Side-chain swaps in a minibinder for nicotinic acid mononucleotide adenyltransferase

The target is nicotinic acid mononucleotide adenyltransferase from Allomuricauda eckloniae.

Target sequence: MQLEMKRSLLIISLSLISFTTKAQDSNTYIQNDAAMFSNRYIFNSDGTFKHFFITDDGQVWYGRGNYFNKGKYRTLYFKDADTTMNEYNGWRIHYETNFQRVLVKKGYGFKSFEKNSNTGKPGVRLKKTAPN

Starting binder: MRRRRFRRRSRRLDRIVQSVFQKIISLLEGEDIDPTEIISSLNVDFSDEEEEKLKEALERAIEGGDDSALEEIIEIIYERVKFNLEN

Co-folded model of the target and the binder:
Amino acid sequence: MQLEMKRSLLIISLSLISFTTKAQDSNTYIQNDAAMFSNRYIFNSDGTFKHFFITDDGQVWYGRGNYFNKGKYRTLYFKDADTTMNEYNGWRIHYETNFQRVLVKKGYGFKSFEKNSNTGKPGVRLKKTAPN
Amino acid sequence: MRRRRFRRRSRRLDRIVQSVFQKIISLLEGEDIDPTEIISSLNVDFSDEEEEKLKEALERAIEGGDDSALEEIIEIIYERVKFNLEN
């Protein structure tokens, strides 16, 4: 009886820790004004990142690699394709590879200088999502 | 249809612009920063007016400036590369 209560409290605590750990272990930023697409960056505490650009009609672009901070800059180094991940929700992945992208810290998020699919010009505001 | 618009038409322009911009950022993070040397190292044939605006924006960026300097820099690069690709 007490062991079952301790297990339940532990499970609740582990769930809370997992939720908090996920928020601390990775931080997700999105283009919050995106329409008919999503543009999402996931930064992990180990210095790795993933980038997803997904359209409502099933196009998936995926990039991954390492990021580094220096002052207000976060520089992303997109690596070679991860051939172990060839689908996303049943959709074919197009890989974003072998280039760099810089983000500039702005408020609670970043300014990216990638082409904005809404305007056709460089400049995307990325805002941090709620944890998990 | 919409997927073709998002990716095929902009991809080369975006990659060239980002490559040039990343070179600038890398040089701004270094020591002994000289805007004229940065501009000449890009191997982009800017007009005299574009070069002068780039120098002014680079000087603001070097002074620990605001992100508006970087926005001006990438906009100049974008328009120049776009013009070169279309002509």

Every structure and every change in binding described here is a computed prediction, not a measurement.

1. With glutamate in place of Arg3, does the binder still hold onto the target as well as before? Yes, about as well, by prediction. In helix 1, Arg3 only grazes the target's Asp57, and glutamate finds no lasting partner, which may be why reversing the charge matters little. The starting design remains the best so far.

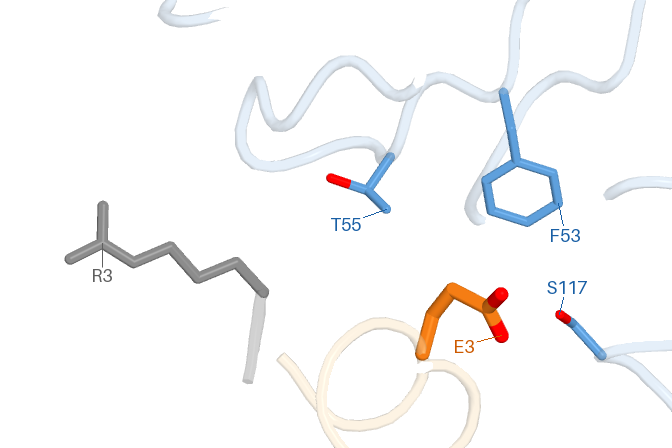
Glutamate (orange) in place of Arg3 (gray), with the old binder laid onto the new pose and the target's Phe53, Thr55 and Ser117 in blue. Only one of the repeated predictions is pictured each time, with dashes for its possible hydrogen bonds; the text follows the consensus of the predictions, so the two can differ.

2. If the binder had valine in place of Leu70 and serine in place of Glu71, would it lose grip? Yes, its predicted grip would loosen. In helix 4, Leu70 rests against the target's Tyr73, and Glu71 forms a salt bridge with the target's Lys111. Shorter, uncharged side chains could forfeit these contacts, but the mutant cannot be placed reliably on the target, so the cause is uncertain. Neither swap is kept.

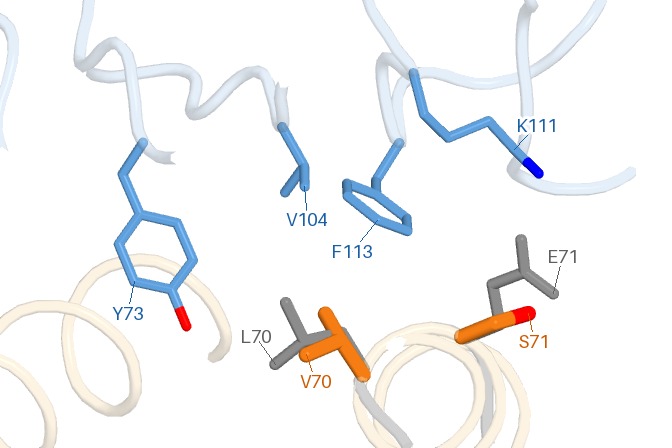
Valine and serine in place of Leu70 and Glu71, laid onto the earlier pose, with the target's Tyr73, Lys111 and Phe113.

3. Is a binder with glutamate in place of Phe6 and methionine in place of Gln18 a weaker or stronger partner? Weaker, the prediction suggests. Before these helix 1 swaps, Phe6 lies against the target's Thr55, and Gln18 hydrogen-bonds to the target's backbone at Phe113. The mutant has no trustworthy pose to show which swap is responsible, and both are dropped.

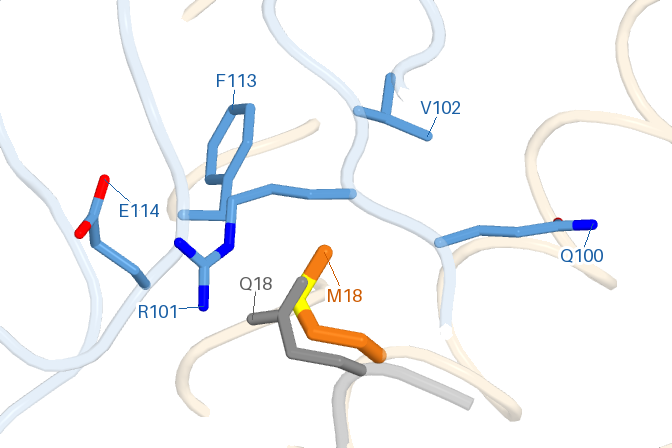
Methionine in place of Gln18, with the target's Gln100, Arg101 and Phe113.

4. Would aspartate in place of Gln18 and valine in place of Ile25 tighten or loosen the binder's grip? Tighten it, as modelled. In helix 1, position 18 trades its hydrogen bond to the backbone of the target's Phe113 for a salt bridge with the target's Arg101. Val25 sits against the target's Tyr73 and Val102, just as isoleucine does. The new charge pair seems the likelier cause, though neither swap is tested alone. Both are carried forward.

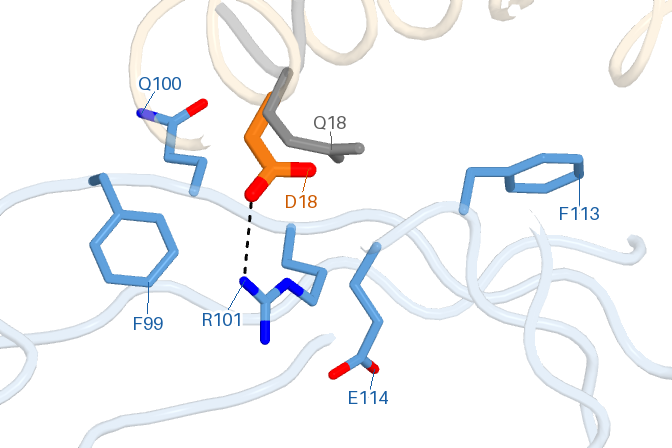
Aspartate in place of Gln18, with the target's Phe99, Arg101 and Phe113.

5. Do lysine in place of Arg15 and alanine in place of Ile74 make the binder bind better? Yes, predicted binding goes up. Lys15 in helix 1 keeps the hydrogen bond to the target's Thr97 backbone and also leans on its Phe99. Ala74 in helix 4 meets the target's Pro122 as well as Phe113, and the binder's Glu75 gains a salt bridge with the target's Lys121. Perhaps the small alanine lets the helix settle closer, but the swaps cannot be judged separately. Both are kept.

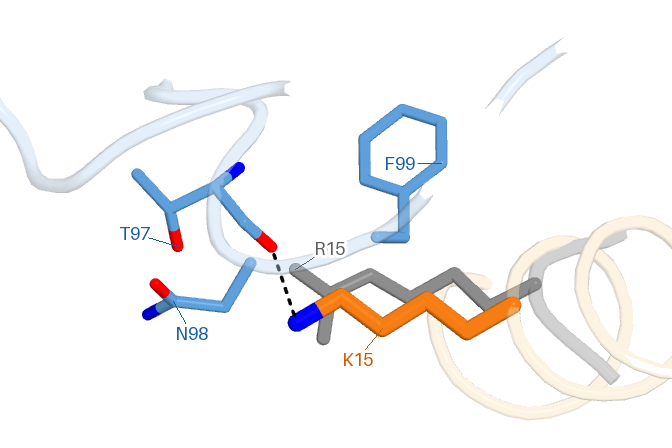
Lysine in place of Arg15, with the target's Thr97, Asn98 and Phe99.

6. Should a binder with glutamate in place of Phe6 and lysine in place of Glu71 count as a gain-of-binding mutant? No, it is predicted to lose a great deal of binding. Phe6 nestles among the target's Met36, Phe37, Thr55 and Ser117, whereas glutamate makes no stable contact. Lys71 cannot form glutamate's salt bridge with the target's Lys111. The binder shifts, and its Asp67 and Glu75 lose their bridges to the target's Lys111 and Lys121. Lost packing and reversed charge could both contribute, and the pair is discarded.

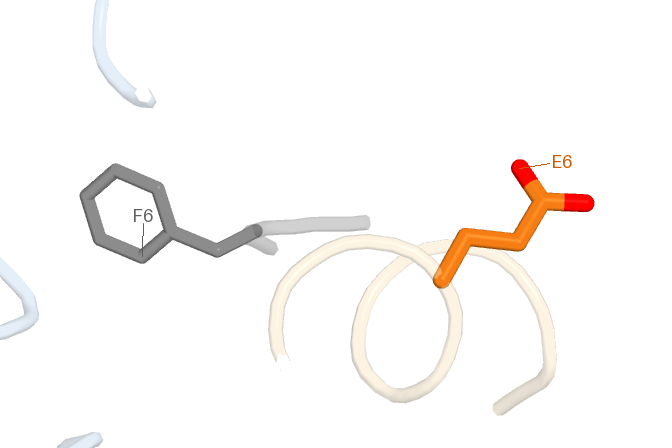
Glutamate in place of Phe6, with the old binder laid onto the new pose and no target residue near enough to draw.

7. With glutamine in place of Ser10, does the binder hold on as well as before? Yes, and it is expected to hold even better. Serine, in helix 1, has no regular partner, while the longer glutamine reaches the target's Lys115, lying against it and forming a hydrogen bond. The pose also moves: the binder's Arg7, Arg8 and Arg11 gain contacts with the target's Asp57, Trp61 and Phe53 respectively, while its Phe6 leaves the target's Thr55. The benefit may therefore be spread along the helix. This becomes the best design so far.

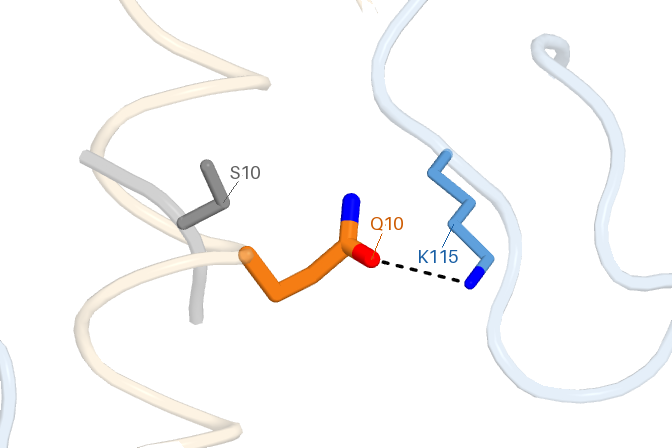
Glutamine in place of Ser10, with the target's Lys115.

8. If the binder had tryptophan in place of Gly65, would it lose grip? Yes, the modelled grip would slacken. This loop glycine only brushes the target's Lys72, while tryptophan presses against both Lys72 and neighbouring Tyr73. The added contact does not explain the loss; possibly the loop needs glycine's backbone freedom. Glycine stays.

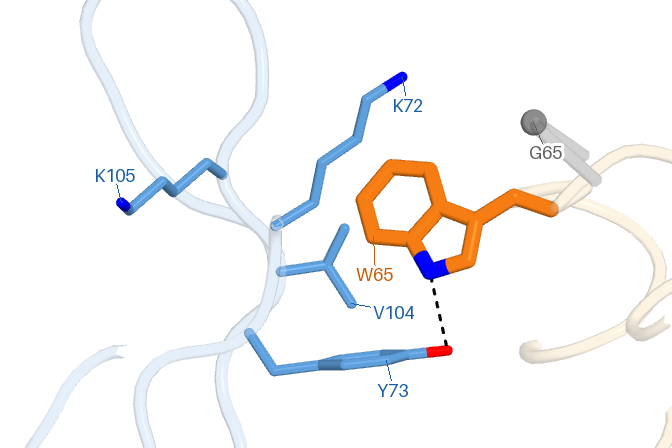
Tryptophan in place of Gly65, with the target's Lys72, Tyr73 and Val104.

9. Is a binder with glutamate in place of Arg4 a weaker or stronger partner? Stronger, it appears from the prediction. Arg4, early in helix 1, hardly reaches the target's Gln59. Glutamate settles against the target's Gln59 and His94 and forms a salt bridge with its Arg92, so a negative charge seems to suit this spot better than a positive one. The swap is carried forward.

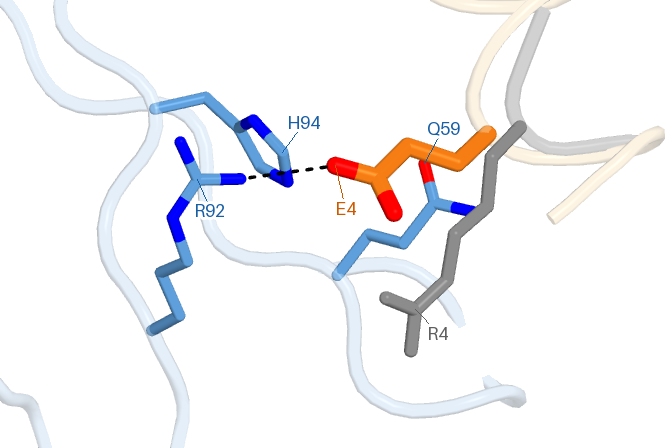
Glutamate in place of Arg4, with the target's Gln59, Arg92 and His94.

10. Would phenylalanine in place of Ser19 tighten or loosen the binder's grip? Loosen it greatly, as computed. Ser19 in helix 1 skims the target's Phe99 and Gln100, and the ring finds no settled contact there. Although some contacts form elsewhere, the binder's Arg7 loses its salt bridge with the target's Asp57, and its Gln22 and Glu29 come away from the target's Thr75 and Tyr73. The bulky ring may disturb how the helix sits. The swap is dropped.

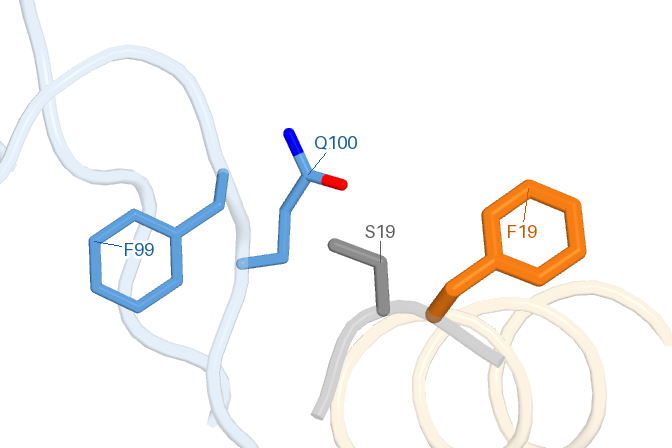
Phenylalanine in place of Ser19, with the target's Phe99 and Gln100.

11. Does threonine in place of Ser19 make the binder bind better? No, predicted binding stays about the same. Threonine keeps the hydroxyl and adds a methyl group, yet makes the same glancing contact with the target's Phe99 and Gln100. The best design so far keeps serine.

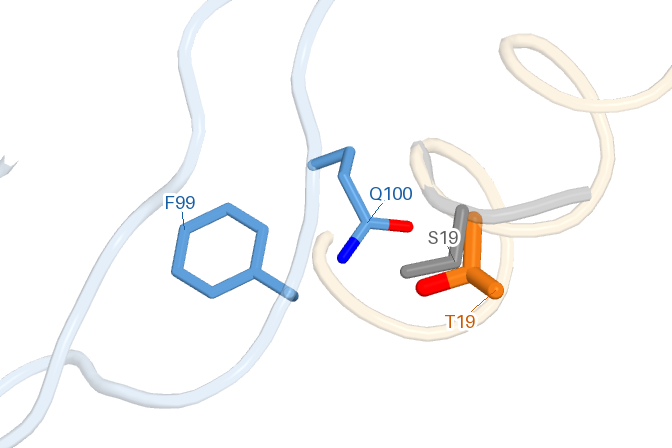
Threonine in place of Ser19, with the target's Phe99 and Gln100.

12. Should leucine in place of the binder's Arg7 be considered a gain-of-binding swap? No, its computed effect is neutral. From helix 1, arginine hydrogen-bonds to the target's Thr55, pairs with its Asp57 and rests on its Gln59. Leucine instead lies against the target's Phe53, Gln59 and Trp61. Hydrophobic packing apparently offsets the lost polar bonds, and Arg7 is retained.

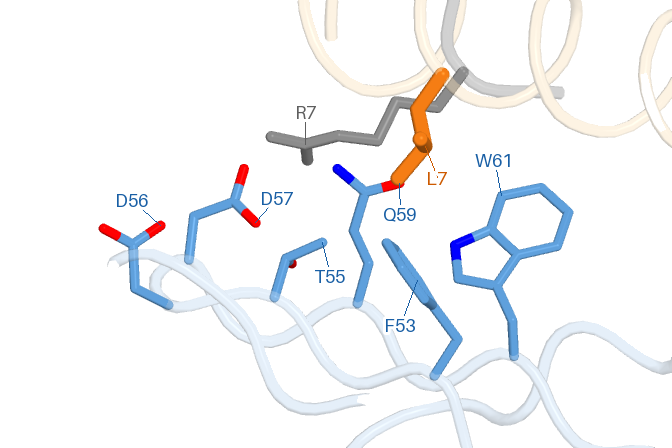
Leucine in place of Arg7, with the target's Phe53, Thr55, Asp57, Gln59 and Trp61.

13. With tryptophan in place of Phe21, does the binder still hold on as well? No, it is predicted to hold less well. Either ring reaches from helix 1 to the target's Val102 and Phe113. With tryptophan, however, the binder's Asp67 loses its salt bridge to the target's Lys111, and its Lys82 comes near the target's like-charged Lys115. The larger ring may unsettle the surrounding fit, and Phe21 stays.

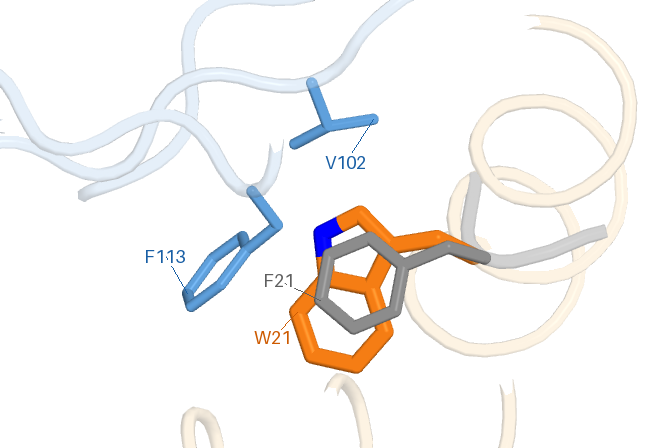
Tryptophan in place of Phe21, with the target's Val102 and Phe113.

14. If the binder had tyrosine in place of Leu70 and arginine in place of Glu71, would it lose grip? Yes, its predicted grip would loosen sharply. Tyr70 adds hydrogen bonds to the target's Lys72 and Tyr73, but Arg71 replaces the salt bridge to the target's Lys111 with a close approach of positive charges. The binder's Glu75 also loses its bridge to the target's Lys121. Repulsion is a plausible cause, though tyrosine may share the blame. Neither swap is kept.

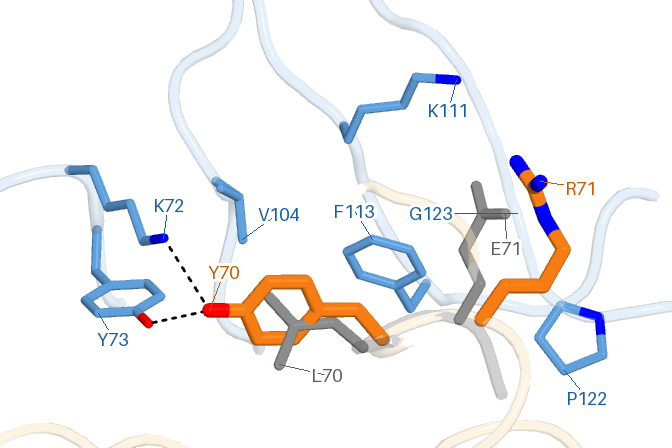
Tyrosine and arginine in place of Leu70 and Glu71, with the target's Lys72, Tyr73, Lys111 and Phe113.

15. Is a binder with asparagine in place of Ser19 and histidine in place of Gln22 a weaker or stronger partner? Stronger, by prediction. Where serine scarcely makes contact, Asn19 lies on the target's Phe99 and hydrogen-bonds to its Gln100 backbone. A turn further along helix 1, His22 stays against that glutamine and exchanges the target's Thr75 for Val102. Together these changes seem to outweigh a lost salt bridge between the binder's Asp67 and the target's Lys111. Both swaps are carried forward.

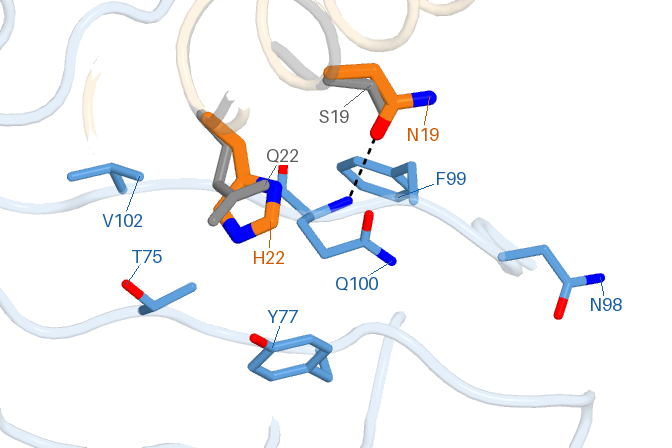
Asparagine and histidine in place of Ser19 and Gln22, with the target's Thr75, Phe99, Gln100 and Val102.

16. Would leucine in place of Glu4 and phenylalanine in place of Tyr78 tighten or loosen the binder's grip? Loosen it, as modelled. Leu4 gives up the salt bridge to the target's Arg92 and the hydrogen bond to its His94. Phe78 in helix 4 still rests on the target's Lys115 and Pro122, but lacks the hydroxyl to hydrogen-bond with that lysine. Either polar loss could matter, and both swaps are dropped.

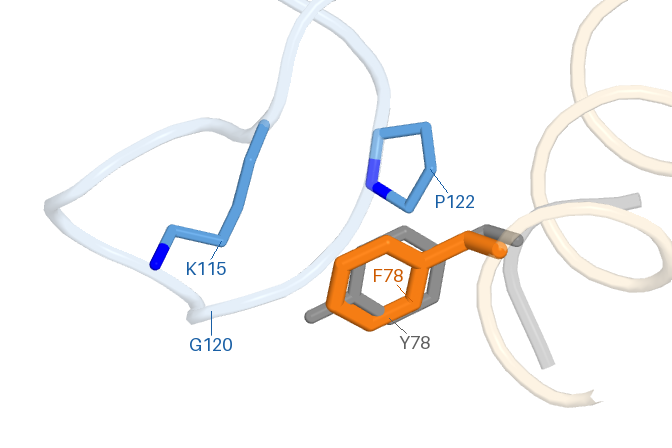
Phenylalanine in place of Tyr78, with the target's Lys115, Gly120 and Pro122.

The best design overall is mutant 15, which is predicted to bind far better than the start, with a confidently modelled interface. It carries Glu4, Gln10, Lys15, Asp18, Asn19, His22, Val25 and Ala74.

Final binder: MRRERFRRRQRRLDKIVDNVFHKIVSLLEGEDIDPTEIISSLNVDFSDEEEEKLKEALERAIEGGDDSALEEIAEIIYERVKFNLEN

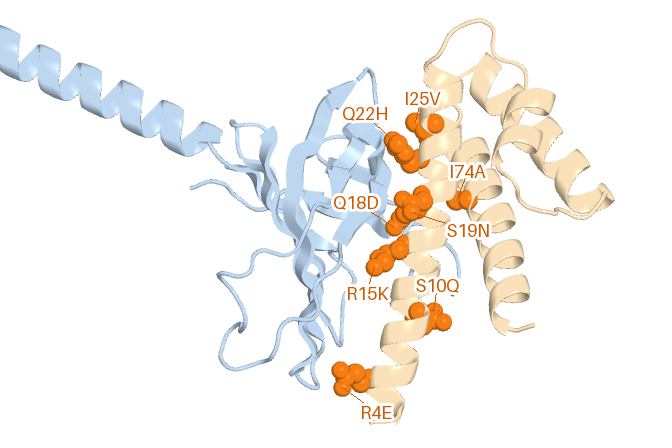
The whole final complex, with the target pale blue, the binder pale orange and the side chains that differ from the start as orange spheres.

What does this target want from a binder? The predictions favor a hydrophobic centre with acidic side chains around it. The binder's Phe21, Val25, Leu70 and Ala74 cover the target's Tyr73, Val102, Phe113 and Pro122, with modest side chains sufficing at 25 and 74. The binder's Glu4, Asp18, Asp67, Glu71 and Glu75 pair with the target's Arg92, Arg101, Lys106, Lys111 and Lys121 respectively.

Along helix 1, the long side chains of Arg7, Arg8, Arg11 and Lys15 lie over the target's aromatic Phe53, Trp61 and Phe99, although leucine serves about as well at 7. Hydrogen-bonding side chains appear to suit binder positions 19 and 78, judging from paired swaps. Glutamine is favored at 10, though it is not among the final design's steady contacts.

The predictions disfavor bulky rings at binder positions 19 and 65, and tryptophan at 21. They also argue for keeping the binder's Glu71: every mutant that replaces it fares worse, and far worse with a positive charge there, although each of those mutants carries a second swap.